# Designing a nanobody against a Nonomuraea single-strand DNA-binding protein

The target is a single-strand DNA-binding protein from Nonomuraea, possibly one domain of it: MDHNDVQLTGKLSGAPEHREMPSGDTQTAWRLVVRRPQPRPRAVVDTIRCVTYDPDVTAFVEGLASGDRMEVSGAIRCRIYGPPHAKVWRYVVEVASATRAPVPAAEAVVTC

The starting binder is a nanobody, numbered sequentially like the target: QVQLQESGGGLVQPGGSLRLSCAASGSIAEMDLVGWYRQPPGKQREWVATITDDGIINYADSVKGRFAISRDNAKNTVYLQMNDLKPEDTAVYYCNAVKFFVESWGQGTQVTVSS

Backbone model:
Amino acid sequence: MDHNDVQLTGKLSGAPEHREMPSGDTQTAWRLVVRRPQPRPRAVVDTIRCVTYDPDVTAFVEGLASGDRMEVSGAIRCRIYGPPHAKVWRYVVEVASATRAPVPAAEAVVTC
Amino acid sequence: QVQLQESGGGLVQPGGSLRLSCAASGSIAEMDLVGWYRQPPGKQREWVATITDDGIINYADSVKGRFAISRDNAKNTVYLQMNDLKPEDTAVYYCNAVKFFVESWGQGTQVTVSS
């Protein structure tokens, strides 16, 4: 069996969007902002497109505010759009599970 | 989810020009792909022009050099400037947009090129 496993941690950007699919499933889509661990004056980020069809994941993401941190696990999916002569390739992460992620250690002060 | 509404179709003489507009209910800038298709009388729907989220534009050979696709992200509108129109350009023109694997179509606007 081929492998396709994606795990990301980042911030929710904006509000999730919902669409009813012809199958009756609800697609929930959001953007996840993932910071690259680089020592630069300005942080570099990747904005990753996420989708889910799992009602439990949808409920979780709906409970978040923009800027809240999450960890997602799923698979990368590719869709090819457009006509044969001008195809475009687009990628999303299809999320199977999601949980709240902690604030990065560099921003947290821990006292016991 | 995006709703699309075309306008600007009509009757025009050969060699004439029309500009089609496609107003979107949401952000055009965030679409993966937006474009125009057309369905000539008695024929299957065919691709005309597309523009990607990063600005790559492609045209069908039959319209290249005569048609120009553009977008205005502030107005959430996609345009198709059609110049040097020919009778074979007669069709219903449809706006199309794709985001997050979800495709939206407009209702279509009729373009008729007749002498």
């Amino acid at each position: 069996m081929d492998h396709n496993d994606v795990q990301l941690t980042g911030k929710l950007s904006g509000a999730p969007e919902h669409r009813e699919m012809p199958s009756g499933d609800t697609q929930t889509a959001w953007r996840l902002v993932v910071r690259r661990p680089q020592p630069r004056p300005r942080a570099v980020v990747d904005t990753i497109r996420c989708v889910t069809y799992d009602p439990d994941v949808t409920a979780f993401v709906e409970g978040l505010a923009s800027g809240d941190r999450m960890e997602v696990s799923g698979a990368i999916r590719c869709r090819i759009y457009g006509p044969p002569h001008a195809k475009v390739w687009r990628y999303v992460v299809e999320v199977a599970s999601a949980t709240r992620a902690p604030v990065p250690a560099a921003e947290a002060v821990v006292t016991c | 989810q995006v709703q699309l509404q075309e306008s600007g179709g009509g009757l025009v003489q050969p060699g004439g020009s029309l500009r089609l507009s496609c107003a979107a209910s949401g952000s055009i800038a965030e679409m993966d792909l937006v474009g125009w298709y057309r369905q000539p009388p008695g024929k299957q729907r065919e691709w005309v022009a597309t523009i990607t989220d990063d600005g790559i534009i492609n045209y069908a050979d039959s319209v290249k050099g005569r048609f120009a696709i553009s977008r205005d992200n502030a107005k959430n509108t996609v345009y198709l400037q059609m110049n040097d129109l020919k009778p074979e350009d007669t069709a219903v023109y449809y706006c199309n947009a794709v985001k997050f694997f979800v495709e939206s179509w407009g209702q279509g606007t009729q373009v008729t090129v007749s002498s």

All structures and binding effects described here are computed predictions, not measurements.

## CDR2 and the target's loop

Q: How does the starting binder respond to N to L at position 58, in CDR2?

A: The variant ranks better and becomes the running best. Both side chains rest on target A86, and nonpolar leucine plausibly suits that methyl group better. Elsewhere, binder F101 gains target C78 and R90 and shifts its backbone hydrogen bond from Y81 to R79, while binder D32 and W47 lose some packing. The benefit may therefore not be purely local.

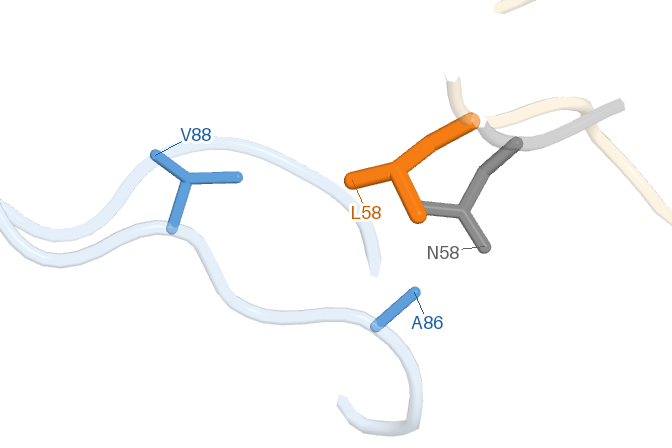
N to L at position 58 near target A86 and V88, with the old side chain gray, the new one orange and target residues blue. Dashes in these pictures mark polar contacts in a single prediction; the text counts only contacts that most of the models share.

## CDR3 and CDR1 along the strands

Q: What follows from V to I at binder position 102, in CDR3?

A: It scores below the running best and is dropped. V102 lies against target R19 and M21. Isoleucine adds only one carbon, but the variant cannot be placed reliably on the target, so the cause is unclear.

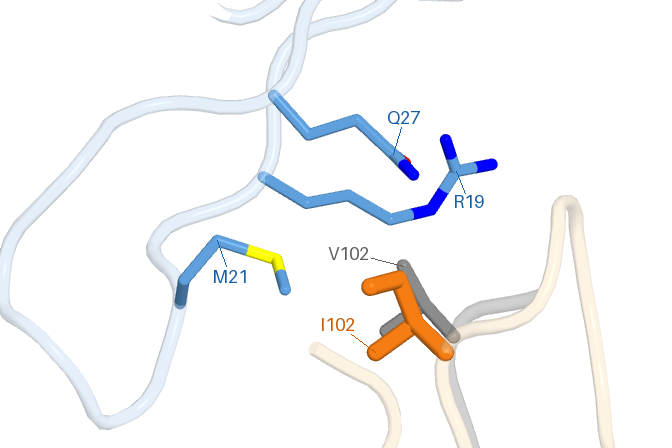
V to I at position 102, with target R19, M21 and Q27.

Q: What about K to L at position 99, also in CDR3?

A: Predicted affinity rises, and the mutation is carried forward. Binder K99 forms a salt bridge with target E17 but also sits near the positive R19 and R31. Leucine gives up the bridge and keeps the packing on R19, suggesting that relief from repulsion outweighs the lost pairing. Binder E30 also gains a backbone hydrogen bond to target R31.

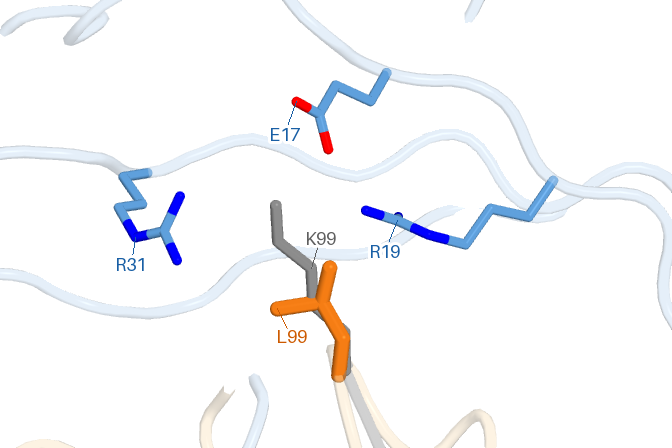
K to L at position 99, with target E17, R19 and R31.

Q: How does the binder fare with D to Y at position 32 in CDR1, together with F to V at position 100 in CDR3?

A: It ranks far worse, and neither mutation is kept. Binder D32 pairs with target R49, while F100 lies across A29, W30, R31, R49 and V51. The variant removes a negative charge and a broad ring at once. No trustworthy pose emerges, and the blame cannot be divided.

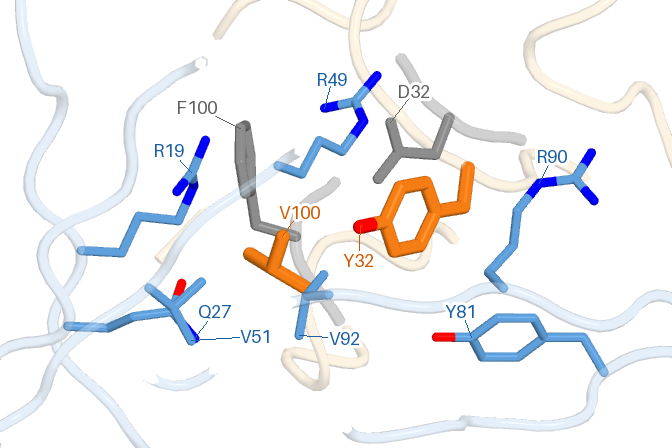
D to Y at position 32 and F to V at position 100, with target residues including Q27, R49, V51 and R90.

Q: What is the effect of F to L at CDR3 position 101?

A: The variant is predicted to bind worse, so phenylalanine stays. Binder F101 touches target R77, C78, R79, R90, Y91 and V92. Leucine retains the backbone hydrogen bond to R79 and adds one to Y81, but no longer reaches C78 or Y91. A flat ring probably covers this patch more fully.

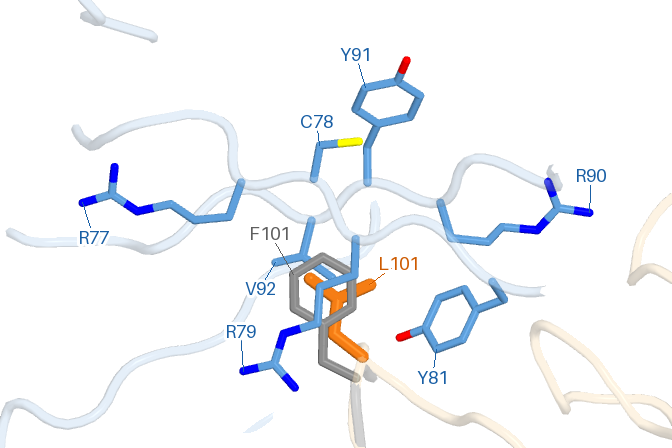
F to L at position 101, with target R77, C78, R79, Y81, R90, Y91 and V92.

Q: Where does E to D at CDR1 position 30 leave the design?

A: Its ranking is about the same, and E30 remains. The shorter aspartate avoids a close approach to the like-charged target E17, to no evident benefit. Both residues bond to target R31 through the backbone, which may explain why length matters little.

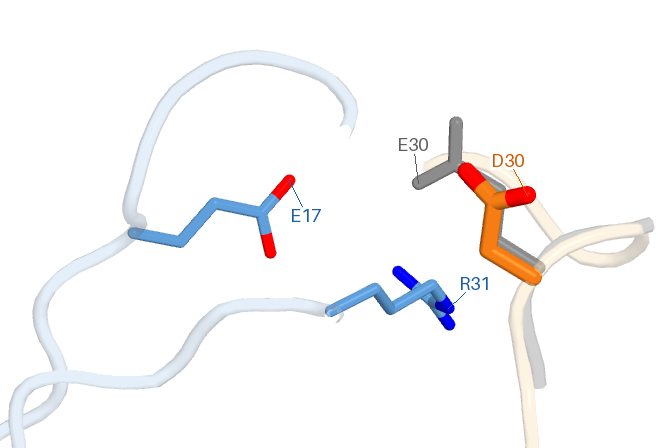
E to D at position 30, with target E17 and R31.

## Around target R49, Y81 and R90

Q: What happens with D to S at position 53, in CDR2?

A: The mutation is predicted to destabilize the complex and is set aside. Binder D53 forms salt bridges with target R49 and R90, whereas serine offers only a hydrogen bond to R49. A neutral hydroxyl appears to be a poor substitute for a carboxylate between arginines.

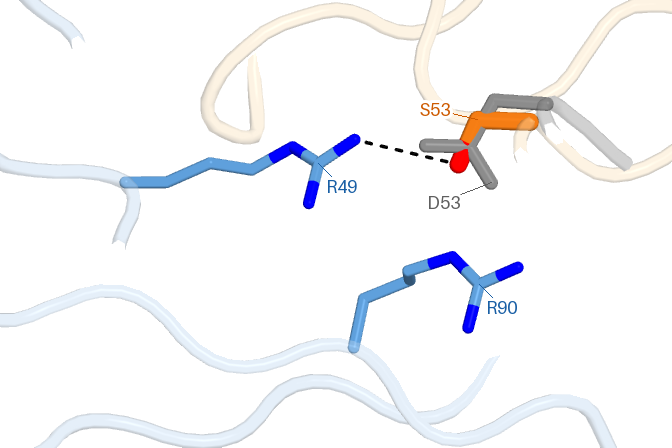
D to S at position 53, with target R49 and R90.

Q: How does L to Y at CDR1 position 33 compare?

A: It scores far below the running best, which keeps leucine. Binder L33 nestles against target Y81 and V88. Tyrosine is longer and carries a polar tip, so it may not fit there, but the modelled complex is too uncertain to show this.

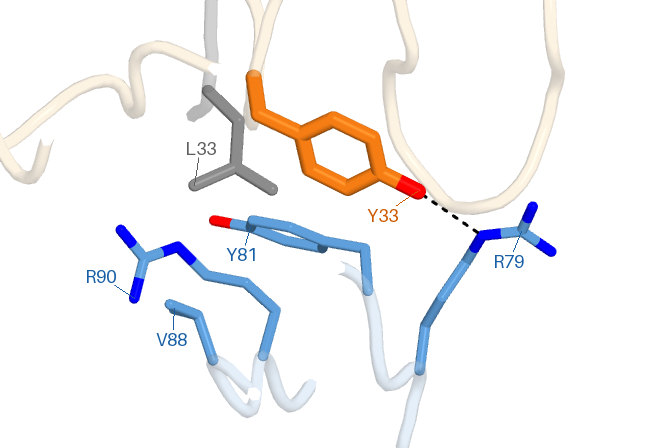
L to Y at position 33, with target R79, Y81, V88 and R90.

Q: What comes of I to V at position 28 in CDR1, combined with D to E at position 54 in CDR2?

A: The pair is predicted to stabilize the complex, and both mutations enter the running best. Binder I28 has no lasting contact, and V28 just grazes target E17. E54 preserves the salt bridge that D54 makes with target R90. Nearby, binder A29 gains a backbone hydrogen bond to target E17, and D32 gains a salt bridge with R31. CDR1 may be better seated, though neither mutation can be credited alone.

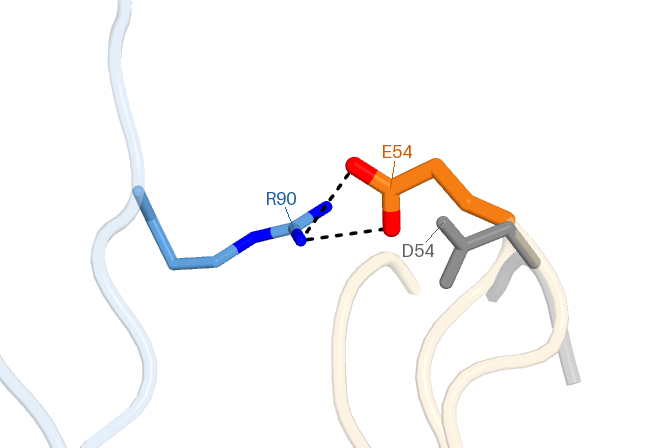
D to E at position 54, with target R90.

## CDR3 beside target A29 and V51

Q: What does F to W at binder position 100 do?

A: Predicted affinity falls sharply, and the variant is discarded. Tryptophan keeps the contacts of F100, including its backbone hydrogen bond to target Q27, and also reaches R19. However, binder A29, E30 and D32 lose their bonds to target E17 and R31. The larger ring may be accommodated at CDR1's expense.

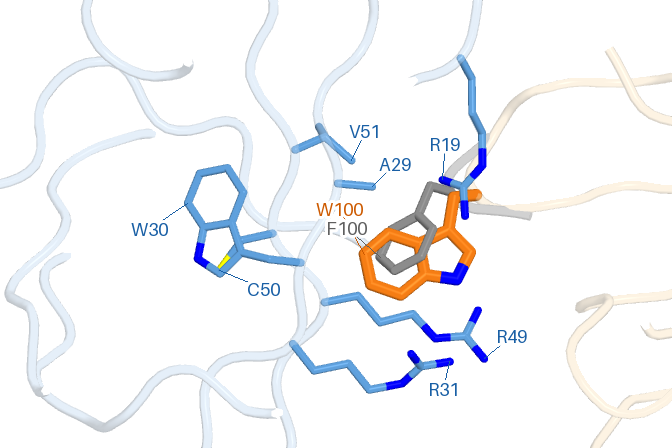
F to W at position 100, with target R19, A29, W30, R31, R49, C50 and V51.

Q: And F to Y at position 100?

A: This ranks about level with the running best, so F100 stays. Tyrosine occupies much the same patch, trading target R31 for C50 and adding a hydrogen bond to the backbone of W30. Binder E30 and D32 lose their bonds to R31, while D32 pairs with R90. The gains and losses seem to cancel.

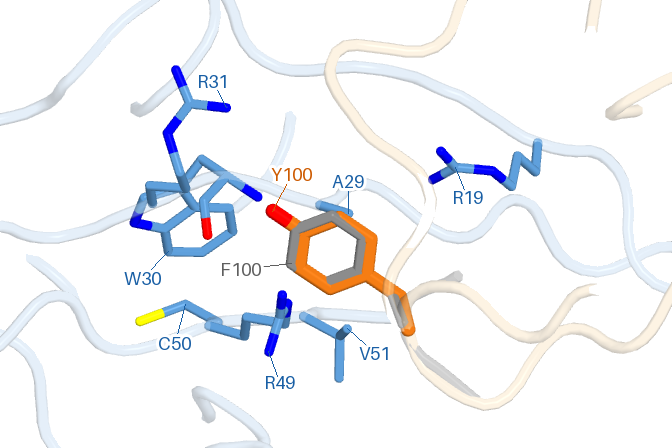
F to Y at position 100, with target R19, A29, W30, R31, R49, C50 and V51.

Q: What about F to H at position 100?

A: The variant ranks far worse and is not kept. No dependable binding geometry is predicted. Histidine is smaller and more polar than phenylalanine, and probably covers target A29 and V51 less well. Taken with tryptophan and tyrosine, it suggests that a six-membered ring fits best.

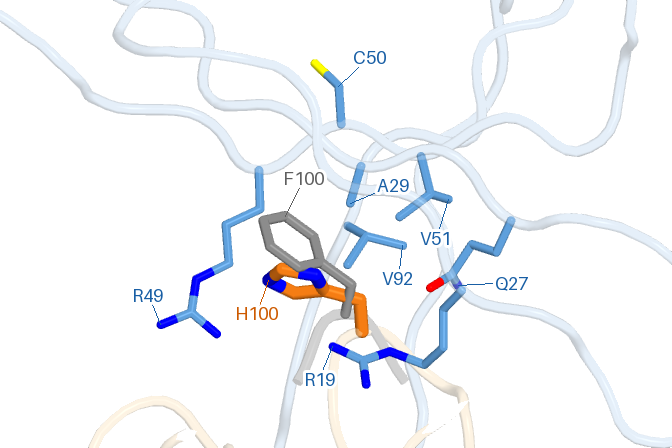
F to H at position 100, with target residues including A29, R49, C50 and V51.

## CDR1, CDR2 and CDR3 across the strands

Q: What results from M to L at position 31 in CDR1, along with V to I at position 102 in CDR3?

A: Predicted affinity hardly changes, and the running best stands. Neither residue at binder position 31 touches the target consistently. I102 keeps target R19 and M21 and adds Q27, while binder A29 and D32 lose their bonds to E17 and R31. Isoleucine can thus fit here, but both the background and position 31 differ from its earlier test, so the tolerance cannot be assigned to L31.

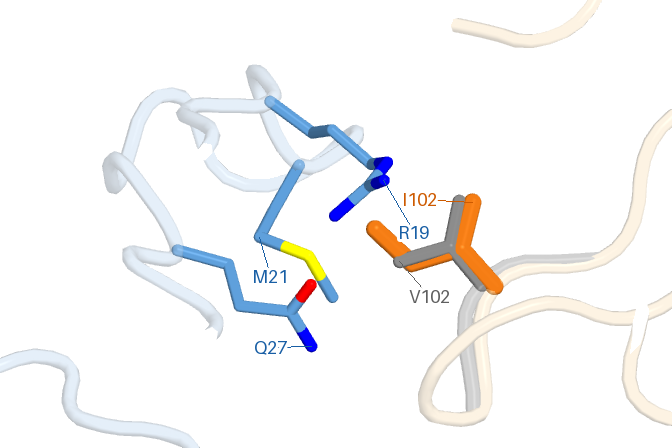
V to I at position 102, with target R19, M21 and Q27.

Q: How do V to W at position 98 and F to A at position 100, both in CDR3, fare together?

A: They score far below the running best and are dropped. Binder W98 leans on target Y81, as valine does. A100 retains the backbone hydrogen bond to target Q27 but loses all the ring's packing, and CDR1's contacts rearrange. The missing ring is a likely cause, although W98 is not tested alone.

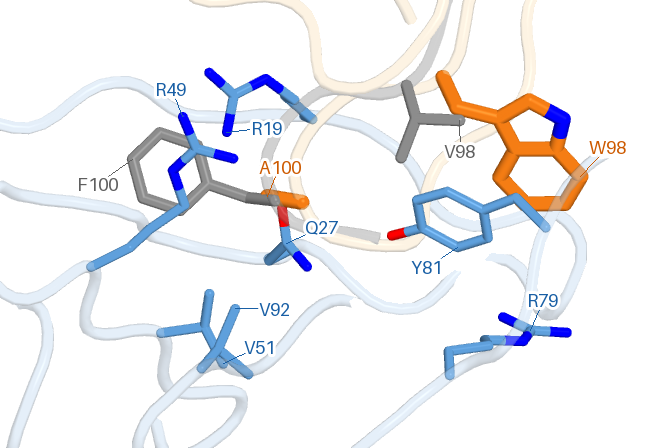
V to W at position 98 and F to A at position 100, with target residues including Q27, R49, V51 and Y81.

Q: What follows from F to I at CDR3 position 101?

A: The variant is predicted to bind far worse, so F101 remains. Isoleucine touches only target R79 and V92 and loses the backbone hydrogen bond to R79. Branching next to the backbone may hinder that bond, which would help explain why isoleucine costs more than leucine.

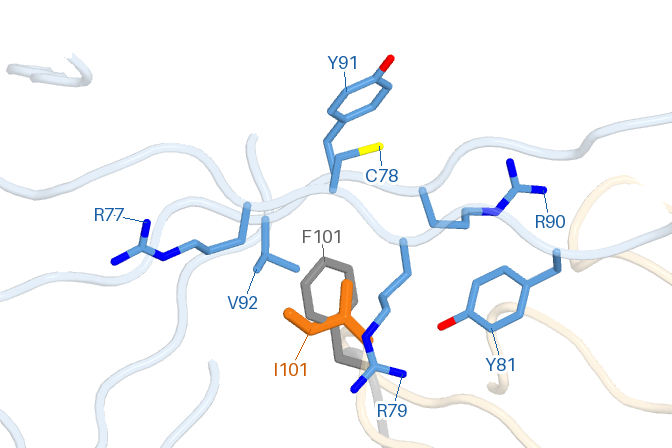
F to I at position 101, with target R77, C78, R79, Y81, R90, Y91 and V92.

Q: What is the effect of T to E at position 52, in CDR2?

A: It ranks far worse and is left behind. Binder T52 only brushes target V88 and R90. Glutamate settles against the nonpolar V88 without pairing with R90, and binder E54 loses its own bridge to R90. CDR1 also loses bonds to target E17 and R31. An unpaired charge next to the binder's acidic D53 and E54 is plausibly costly.

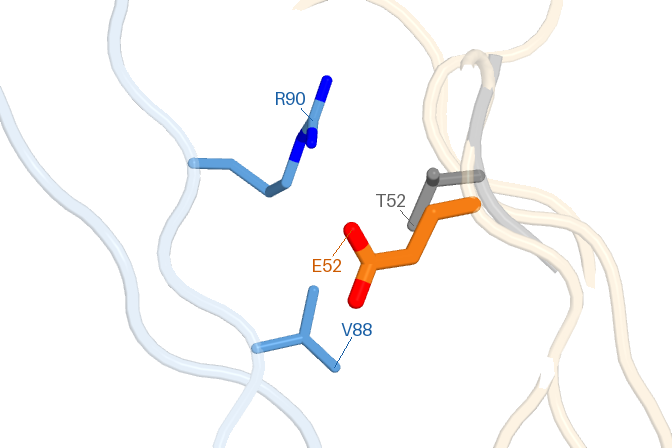
T to E at position 52, with target V88 and R90.

Q: How does L to P at CDR3 position 99 compare?

A: Predicted affinity falls, and leucine stays. Proline still contacts target R19, but binder E30 and D32 lose their bonds to R31, with D32 gaining one to R90. Proline is neutral like leucine, so its restricted backbone or shorter reach may be responsible.

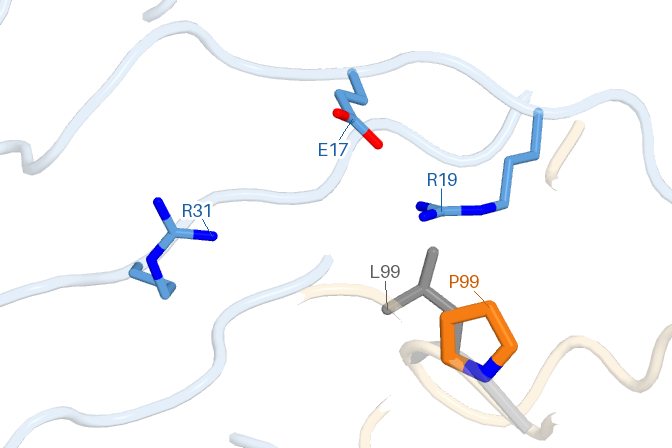
L to P at position 99, with target E17, R19 and R31.

## What the target wants from a binder

The best design overall carries I to V at position 28, D to E at position 54, N to L at position 58 and K to L at position 99. It ranks far better than the start, and its predicted interface is moderately confident.

Its sequence is: QVQLQESGGGLVQPGGSLRLSCAASGSVAEMDLVGWYRQPPGKQREWVATITDEGIILYADSVKGRFAISRDNAKNTVYLQMNDLKPEDTAVYYCNAVLFFVESWGQGTQVTVSS

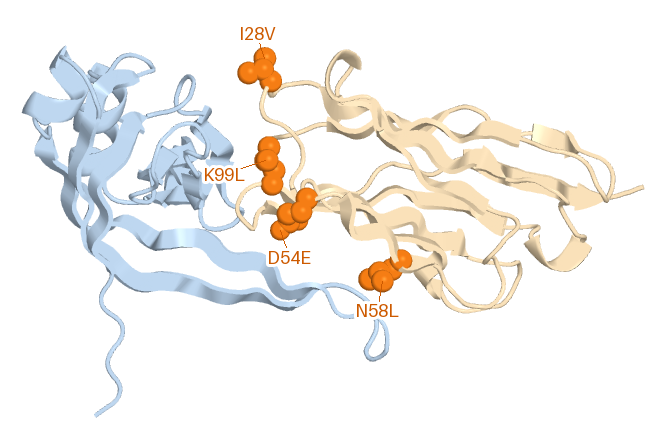
The whole final complex, with the target pale blue, the binder pale orange and side chains that differ from the start as orange spheres.

The predictions favor aromatic rings at binder positions 100 and 101, lying across the target's strands. Position 100 takes phenylalanine or tyrosine, but not tryptophan or histidine. Position 101 prefers phenylalanine to leucine, and especially to isoleucine.

They also favor acids that meet the target's arginines: binder D53 with R49 and R90, E54 with R90, and D32 with R31 and R49. Only position 53 is tested alone, and serine does worse there. Placement matters, since glutamate at position 52 is strongly disfavored.

Around this core, the predictions favor leucine at binder position 33 against target Y81, at 58 against A86 and at 99 against R19, with valine a sound choice at 102. They argue against tyrosine at 33 and against lysine or proline at 99.